# Side-chain substitutions in an antibody Fv against an ImmA/IrrE family metallo-endopeptidase

The site on this Prevotellaceae ImmA/IrrE family metallo-endopeptidase posed a problem of mixed chemistry. Its largely helical surface placed a cluster of arginines near acidic residues and exposed methionine and leucine side chains. A binder had to cover the nonpolar patches without burying charged groups that lacked a partner.

Target sequence: MTEQEIYIDRYDWTVHVMYDVHAKDAMKIRRHLRDLGCSGIPLEDACNLVLEGEANKGITYSNVDVRKSVVVIGWTTSKAECMNSLSHEMLHVVQHISEQFLINMYGEEACYLLGGLVQACYRRKG

Starting Fv sequences: VH: QVQLQESGPGLVKPSQTLSLTCSFSGFSLSTPNYFVGWIRQPSGKGLEWLAHIRVNDRIEYNPSLKSRLTISKDTSKNQVSLKITSVTAADTAVYFCARDSVFDYAADSWGQGTLVTVSS VL: DIQMTQSTSSLSASVGDRVTITCRASQSISKDLNWYQQKPGKAVKLLIYWASTLASGVPSRFSGSGSGTDYTLTISSLQQEDFATYFCQQAYDRPLTFGQGTKLEIK

A model of the two together, with the target as the first chain:
């Protein structure tokens, strides 16, 4: 498992990304989610998803009060599946920021935000 | 009402395999929320976590003992078994079966324990 | 492995006393700390999980606190049934590890 933090200056938002997550990482994932305020059924579902250990899975959780997101990218069967999972989860981050800052999800600002997040993830991996 | 009960041989000779069974009721390992596992306490010493198992045979072992441990389950019988190979006097302990939550790794239900003595 | 240390092995106290039991981890464990009560002839009982959350059915005189490496269990007004051995356990990483215990004895 590798980790990255992405700071989005425009929205004062921090995204903590964890890559190549396996079932053995479940204790660490649980801790990150609980520390961000995840509890109850959402926490149960996330823990069970990680413990199941299937390929090509992801989780996004955001706490809008502290403007932080945790993104889990499970291990993947190919680079293409990794990009699929990554893009999927980053769109959830964009949606959560957009709800807080009233960004039009059908407008260019949302597109640039998504593109910027994916670019930051690619640069870290490269 | 959650209950766990350990069953074991009482006495085992050195170099043999120690076999333990935990029978439990009030919950099932067909659901993903729990581990069932083993913790031991040598006389006058602290507690030592050994292993636990959940749904789909997801297992975690104490690395210091992993080469000698085998944990397995029979979900239909609500049973979890532990084997410890090549036992010595250092394996003399009270053995507890316990249920852990996957969310906090807290053992929220324990059996009463069973004493196993390794002696020639 | 994460070492859990309970510096006090034995404590004497009277019914009605306020008692504090301490536990130290060899590294920060981010409140992934559980407390247990052990009495002879009885099953071990979970008291506190996640450093401060009271387990179901546990009397409110029990409380937990702490962060980082240092954690405490407090009994606000000791009762006769509270004389037992108390263990902490970290849930931060595998293997799960326990403190050596603190025996609470009647004075």
């Amino acid at each position: 498992m590798t980790e990255q933090e992405i700071y989005i200056d425009r929205y004062d938002w921090t995204v903590h990304v964890m890559y190549d997550v396996h079932a053995k990482d479940a204790m660490k994932i649980r801790r990150h989610l609980r520390d961000l305020g995840c509890s109850g059924i959402p926490l149960e579902d996330a823990c069970n998803l990680v413990l199941e250990g299937e390929a090509n899975k992801g989780i996004t959780y955001s706490n809008v009060d502290v403007r932080k997101s945790v993104v889990v990218i499970g291990w993947t069967t190919s680079k293409a599946e990794c990009m699929n999972s990554l893009s999927h989860e980053m769109l959830h981050v964009v949606q959560h920021i957009s709800e807080q800052f009233l960004i039009n999800m059908y407008g260019e600002e949302a597109c640039y935000l998504l593109g910027g997040l994916v670019q930051a993830c690619y640069r870290r991996k490269g | 009402q959650v209950q766990l009960q350990e069953s074991g041989p009482g006495l085992v000779k050195p170099s043999q395999t120690l076999s333990l069974t935990c029978s439990f009721s009030g919950f099932s390992l067909s659901t993903p929320n729990y581990f069932v596992g083993w913790i031991r306490q040598p006389s006058g010493k602290g507690l030592e976590w050994l292993a636990h198992i959940r749904v789909n045979d997801r297992i975690e072992y104490n690395p210091s003992l992993k080469s000698r441990l085998t944990i397995s389950k029979d979900t239909s019988k609500n049973q979890v078994s532990l084997k410890i190979t090549s036992v010595t006097a250092a394996d003399t302990a009270v053995y507890f079966c316990a249920r852990d939550s996957v969310f906090d790794y807290a053992a929220d239900s324990w059996g009463q324990g069973t004493l196993v003595t390794v002696s020639s | 492995d994460i070492q859990m240390t309970q510096s006090t092995s034995s404590l004497s106290a009277s019914v009605g006393d306020r008692v504090t039991i301490t536990c130290r981890a060899s590294q920060s464990i981010s409140k992934d700390l559980n407390w247990y009560q052990q009495k002879p002839g009885k099953a071990v009982k979970l008291l506190i999980y996640w450093a401060s959350t009271l387990a179901s059915g546990v009397p409110s005189r029990f409380s937990g606190s702490g962060s980082g490496t240092d954690y405490t269990l407090t009994i606000s007004s000791l009762q006769q049934e509270d004389f037992a051995t108390y263990f902490c356990q970290q849930a931060y990483d595998r293997p799960l590890t326990f403190g050596q215990g603190t025996k609470l004895e009647i004075k």

All structures and outcomes were computed, and none was measured in an experiment. Binder residues carry the prefix H: (heavy chain) or L: (light chain) and are numbered sequentially along each chain, while target residues have no prefix. Each variant was made from, and compared with, the best design so far.

## CDR-H2 and target Leu51

The H:R54Y variant was predicted to bind worse than the starting design. H:Arg54 had rested against target Leu51, but with tyrosine the complex could not be modelled reliably, leaving no contacts to explain the loss.

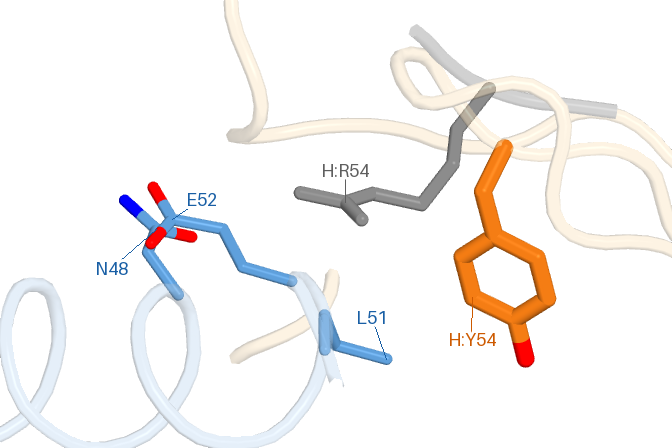
H:R54Y beside target Asn48, Leu51 and Glu52, with the old side chain in gray, the new one in orange and target residues in blue. The close-ups each come from a single predicted structure, whose polar contacts are dashed; the discussion ignores those that don't recur across predictions.

H:R54M also weakened predicted binding. Methionine is in principle a reasonable partner for a leucine, yet this variant had no dependable binding geometry. Hydrophobicity at this position alone was apparently not enough, and the starting design was retained.

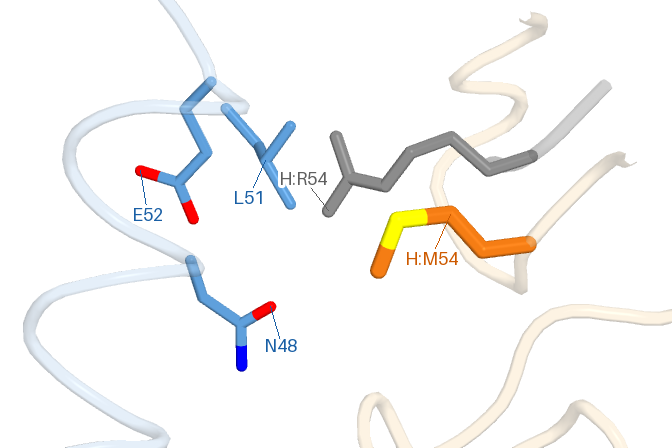
H:R54M with target Asn48, Leu51 and Glu52.

With H:R54H and H:R58V together, the Fv was predicted to bind far better, and this became the best design so far. H:His54 kept the contact with Leu51. H:Arg58 had donated a hydrogen bond to the Glu52 backbone, whereas H:Val58 lay against Ala23 and Leu51.

The pose also shifted. H:Asn56 gained a hydrogen bond to the Leu51 backbone, Asn48 met H:Phe103 instead of H:Pro32 and H:Asn33, and a backbone hydrogen bond to Arg34 passed from H:Phe103 to L:Ser30. Better nonpolar coverage, or the removal of two positive charges near an arginine-rich surface, may have helped, but neither substitution was tested alone.

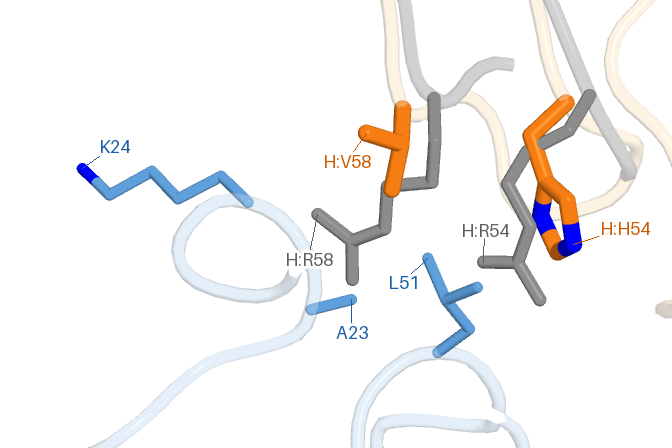
H:R58V and H:R54H with target Ala23, Lys24 and Leu51, the old binder overlaid on the new pose.

H:H54E was predicted to bind far worse and was discarded. The histidine had contacted Leu51, and the glutamate variant could not be placed with confidence. A carboxylate is plausibly costly beside a leucine, particularly with acidic Glu52 next in the target chain.

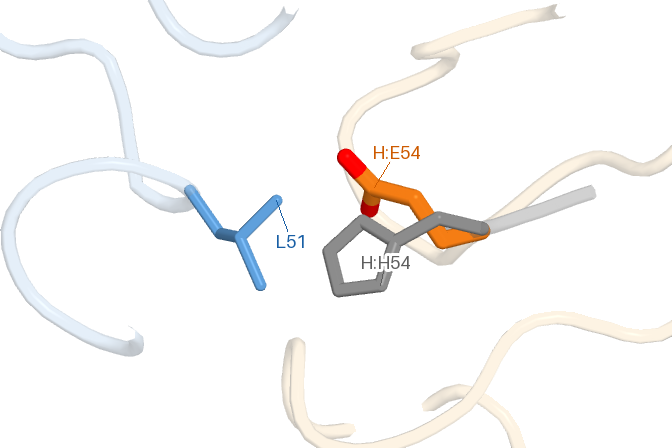
H:H54E next to target Leu51.

## CDR-L3 and target Arg31

L:D93Y left predicted binding about the same and was not adopted. L:Asp93 had formed a salt bridge with Arg31, and the tyrosine leaned on that arginine instead. L:Trp50 gained contact with Arg34, and the L:Tyr92 backbone gained a hydrogen bond to Arg31. These additions may have offset the lost charge pair.

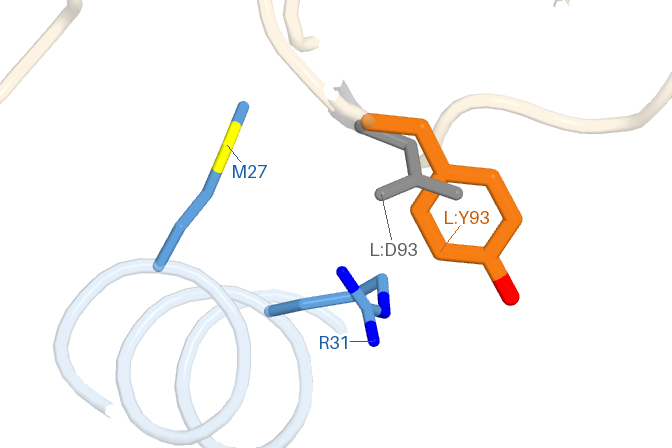
L:D93Y with target Met27 and Arg31.

## The heavy-chain loops around target Asn48 and Leu51

The combination of H:V58I and H:D100E was predicted to bind worse. Isoleucine reached Ala23 and Leu51 just as valine had, and neither acidic residue at H:100 made steady contact with the target. Elsewhere, despite some new contacts, L:Ser30 and L:Tyr92 both lost hydrogen bonds to Asp35, and H:Phe103 left Asn48. The cost may therefore have been indirect, and neither substitution was kept.

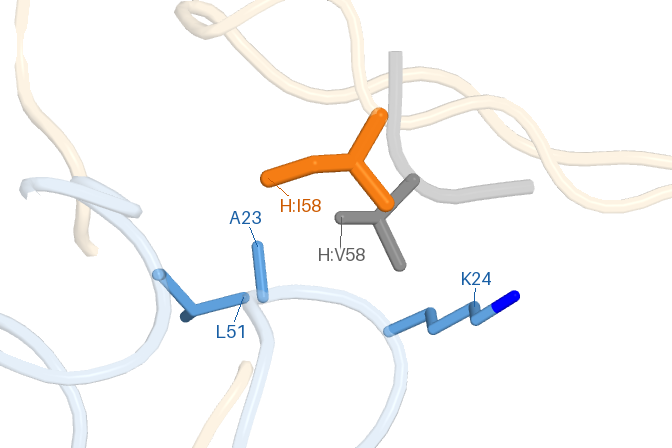
H:V58I with target Ala23, Lys24 and Leu51.

H:F103Y was predicted to bind better and was carried forward. This CDR-H3 residue retained its backbone hydrogen bond to Arg30 and its packing across Glu44, Cys47 and Asn48, and it added a hydrogen bond to Asn48. Tyrosine differs from phenylalanine only by a hydroxyl, so the gain probably came from supplying a polar partner while preserving the fit of the ring.

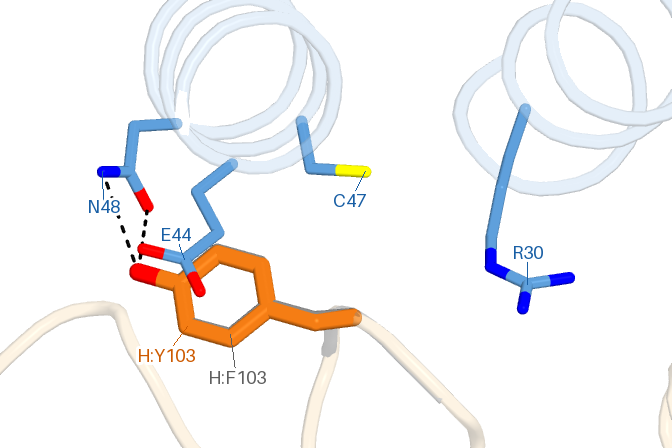
H:F103Y among target Arg30, Glu44, Cys47 and Asn48.

Pairing H:H54Y with H:D104N made predicted binding far worse, and both were dropped. H:Tyr54 still met Leu51, and H:Asn104, like the aspartate, only grazed Arg30. However, H:Val58 lost Ala23 and Leu51, and H:Tyr103 lost Cys47, while CDR-H1 picked up Glu44 and Asn48. The larger ring may have displaced its neighbours, or the negative charge near Arg30 may have mattered despite the marginal contact.

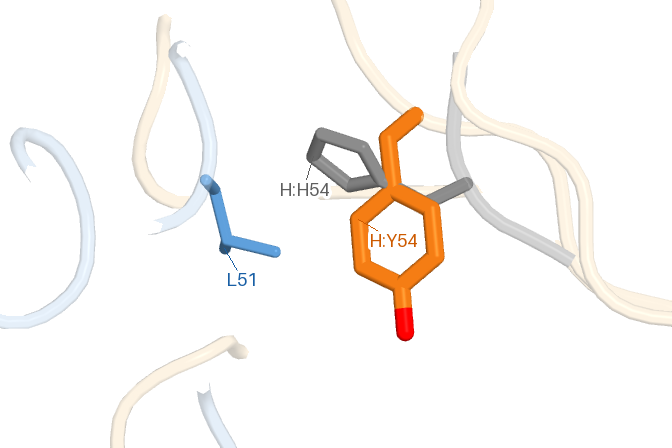
H:H54Y beside target Leu51.

## Residues facing target Met27 and the arginine cluster

A variant carrying H:Y105F and L:Y92I was predicted to bind far worse. H:Phe105 kept the tyrosine's contacts with Met27 and Arg30. L:Ile92 still touched Arg31 but lost both the packing and the hydrogen bond that L:Tyr92 had made with Asp35. H:Tyr103 also came away from Cys47 and Asn48, although H:Phe35 and H:Val102 gained contacts. The lost hydrogen bonds were a likely cost, but the two substitutions could not be separated.

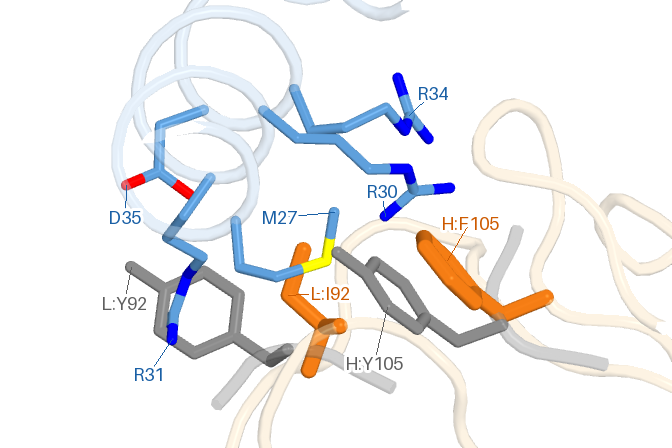
L:Y92I and H:Y105F with target Met27, Arg30, Arg31, Arg34 and Asp35.

H:Y105F, L:D32L and L:Y92D together gave much worse predicted binding. No trustworthy pose emerged, so only the former contacts offered clues. L:Asp32 in CDR-L1 had formed salt bridges with Arg30 and Arg34, which leucine cannot do, and an aspartate at L:92 could have been repelled by target Asp35.

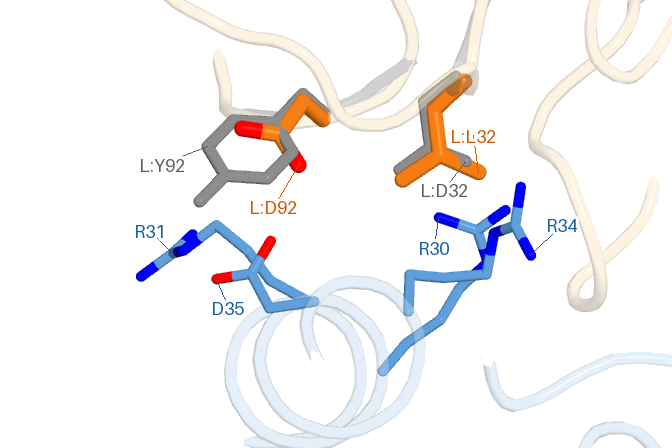
L:Y92D and L:D32L with target Arg30, Arg31, Arg34 and Asp35, the variant superimposed on the earlier design's pose.

With L:D93N and L:L96W, the Fv was likewise predicted to bind far worse. Its position on the target was uncertain. Asparagine removed the charge that had paired with Arg31, and tryptophan added considerable bulk where leucine had only brushed Met27. Either could have contributed.

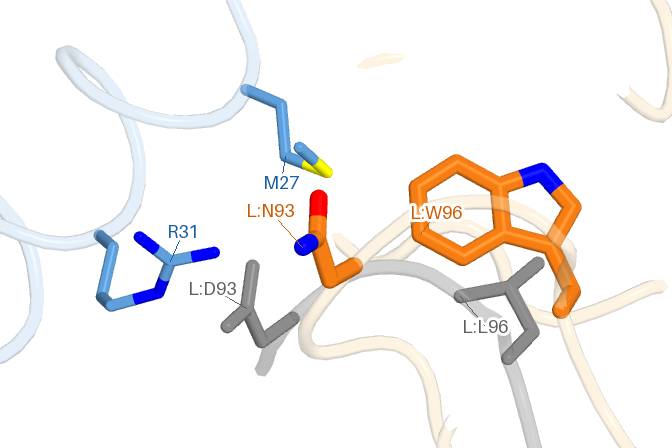
L:D93N and L:L96W near target Met27 and Arg31.

L:D32G combined with L:Y92M caused a large drop in predicted binding. Again the modelled complex was unreliable. Glycine could not replace the salt bridges to Arg30 and Arg34, and methionine had no hydroxyl for Asp35, which suggested a need for polar partners along this helix. None of the variants in this section displaced the best design so far.

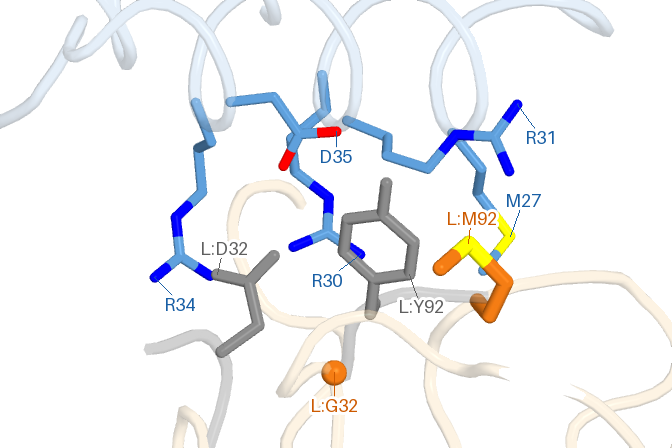
L:Y92M and L:D32G with target Met27, Arg30, Arg31, Arg34 and Asp35.

## The Leu51 and Met27 patches and their neighbours

The variant with H:H54Y, H:N56K and L:R94Y was predicted to bind better and became the best design so far. H:Tyr54 stayed on Leu51, although H:Val58 lost that contact. The longer H:Lys56 hydrogen-bonded to the backbone of Glu52, where asparagine had bonded to that of Leu51. L:Tyr94 settled against Met27, which the arginine had scarcely reached.

Aromatic rings pair well with methionine, so this contact may have contributed, but no substitution was isolated. Tyrosine at H:54 had appeared in two poorer variants, which suggested that its value depended on the surrounding residues or that the other changes outweighed it.

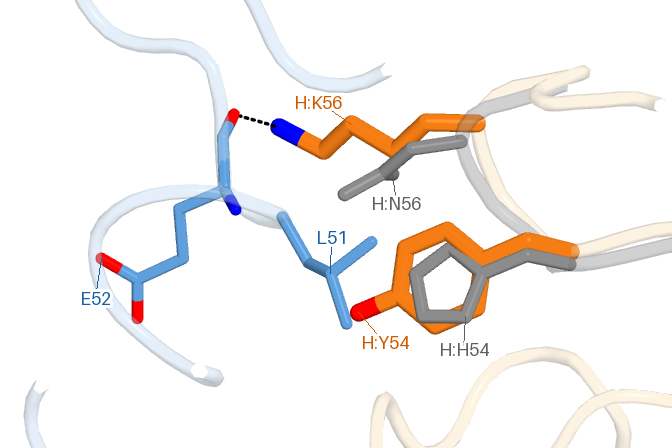
H:N56K and H:H54Y with target Leu51 and Glu52.

Introducing H:V102L, H:D104Q and L:Y92I gave a variant predicted to bind far worse. H:Leu102 reached Cys47 as well as Leu51, and H:Gln104 remained at the fringe of Arg30. L:Ile92 again lacked the Asp35 contacts, H:Lys56 lost its bond to Glu52, and H:Tyr103 lost Cys47 and its bond to Asn48. Extra nonpolar contact apparently did not compensate for the missing hydrogen bonds.

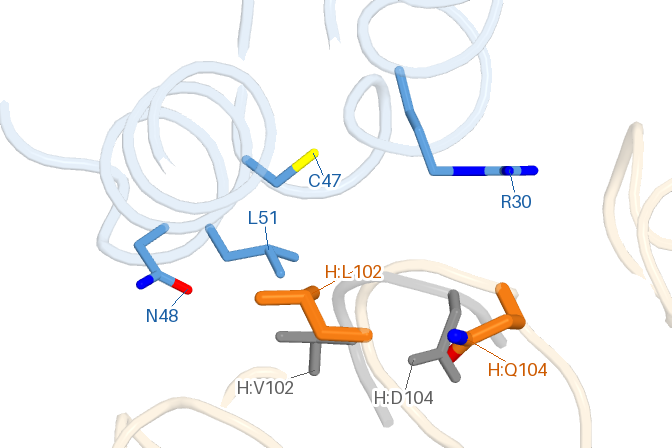
H:V102L and H:D104Q with target Arg30, Cys47, Asn48 and Leu51.

H:Y105F with L:Y94L was also predicted to bind far worse. Both positions still contacted Met27, and H:Phe105 retained Arg30, so the local contacts did not explain the size of the loss. Farther away, the hydrogen bonds from H:Lys56 to Glu52 and from L:Ser30 to Asp35 disappeared, while L:Trp50 and L:Tyr92 gained contacts. The Fv may have been seated differently.

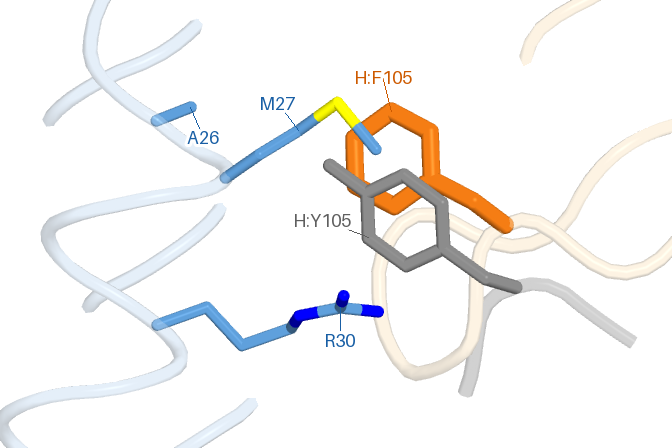
H:Y105F beside target Ala26, Met27 and Arg30.

Predicted binding for L:D93N plus L:Y94L was worse. The salt bridge from L:93 to Arg31 became a hydrogen bond, while leucine maintained contact with Met27. CDR-H1 gained contacts with Asn48, but H:Tyr103 and H:Lys56 lost their hydrogen bonds to Asn48 and Glu52, respectively. Either the lost charge or the smaller side chain could have been responsible. Like the preceding two, this variant was set aside.

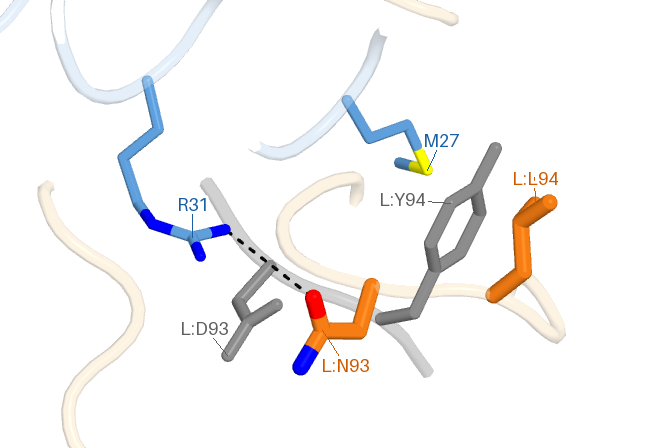
L:D93N and L:Y94L with target Met27 and Arg31.

## CDR-H1

H:P32G made no appreciable difference to predicted binding, and proline was retained. H:Pro32 had only skimmed Asn48, and glycine made no steady contact, consistent with a peripheral position.

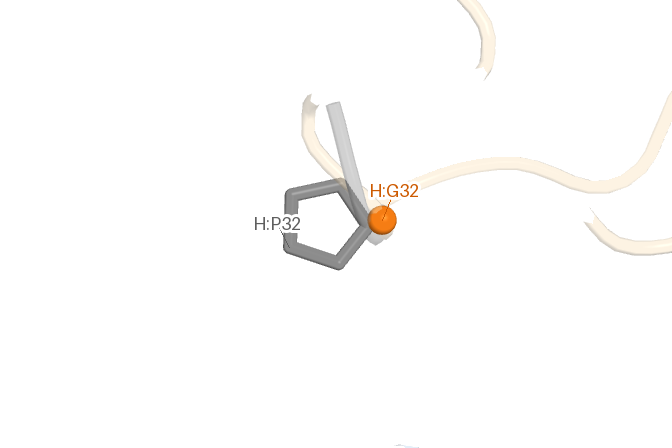
H:P32G, with no target residue close enough to be drawn.

## The assembled interface

The best design overall carried H:R54Y, H:N56K, H:R58V, H:F103Y and L:R94Y relative to the start. It was predicted to bind far better than the starting Fv, and its interface was modelled with confidence.

Final Fv sequences: VH: QVQLQESGPGLVKPSQTLSLTCSFSGFSLSTPNYFVGWIRQPSGKGLEWLAHIYVKDVIEYNPSLKSRLTISKDTSKNQVSLKITSVTAADTAVYFCARDSVYDYAADSWGQGTLVTVSS VL: DIQMTQSTSSLSASVGDRVTITCRASQSISKDLNWYQQKPGKAVKLLIYWASTLASGVPSRFSGSGSGTDYTLTISSLQQEDFATYFCQQAYDYPLTFGQGTKLEIK

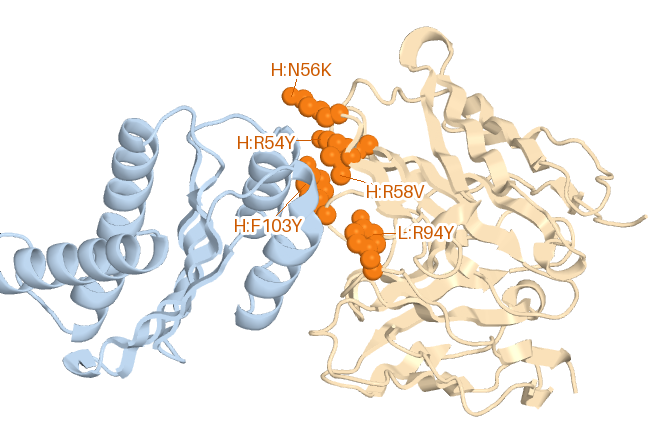
The final complex, with the target in pale blue, the binder in pale orange and side chains that differ from the start as orange spheres.

Opposite the arginine cluster, the predictions favored acidic side chains: L:Asp32 for Arg30 and Arg34, and L:Asp93 for Arg31, although tyrosine was tolerated at L:93. They favored tyrosine where a ring could both pack and form a hydrogen bond, at H:103 against Asn48 and at L:92 against Asp35. Of these two, only H:Tyr103 was supported by a single substitution.

On the nonpolar patches, the favored arrangement placed H:Tyr105 and L:Tyr94 on Met27, a compact H:Val58 on Ala23, and H:Val102 with a ring at H:54 on Leu51. The choice of that ring appeared to depend on context, and H:Lys56 supplied a nearby hydrogen-bond donor for the target backbone. The predictions disfavored glutamate at H:54, along with combinations that removed the charge at L:32 or H:104 or the tyrosine at L:92, L:94 or H:105.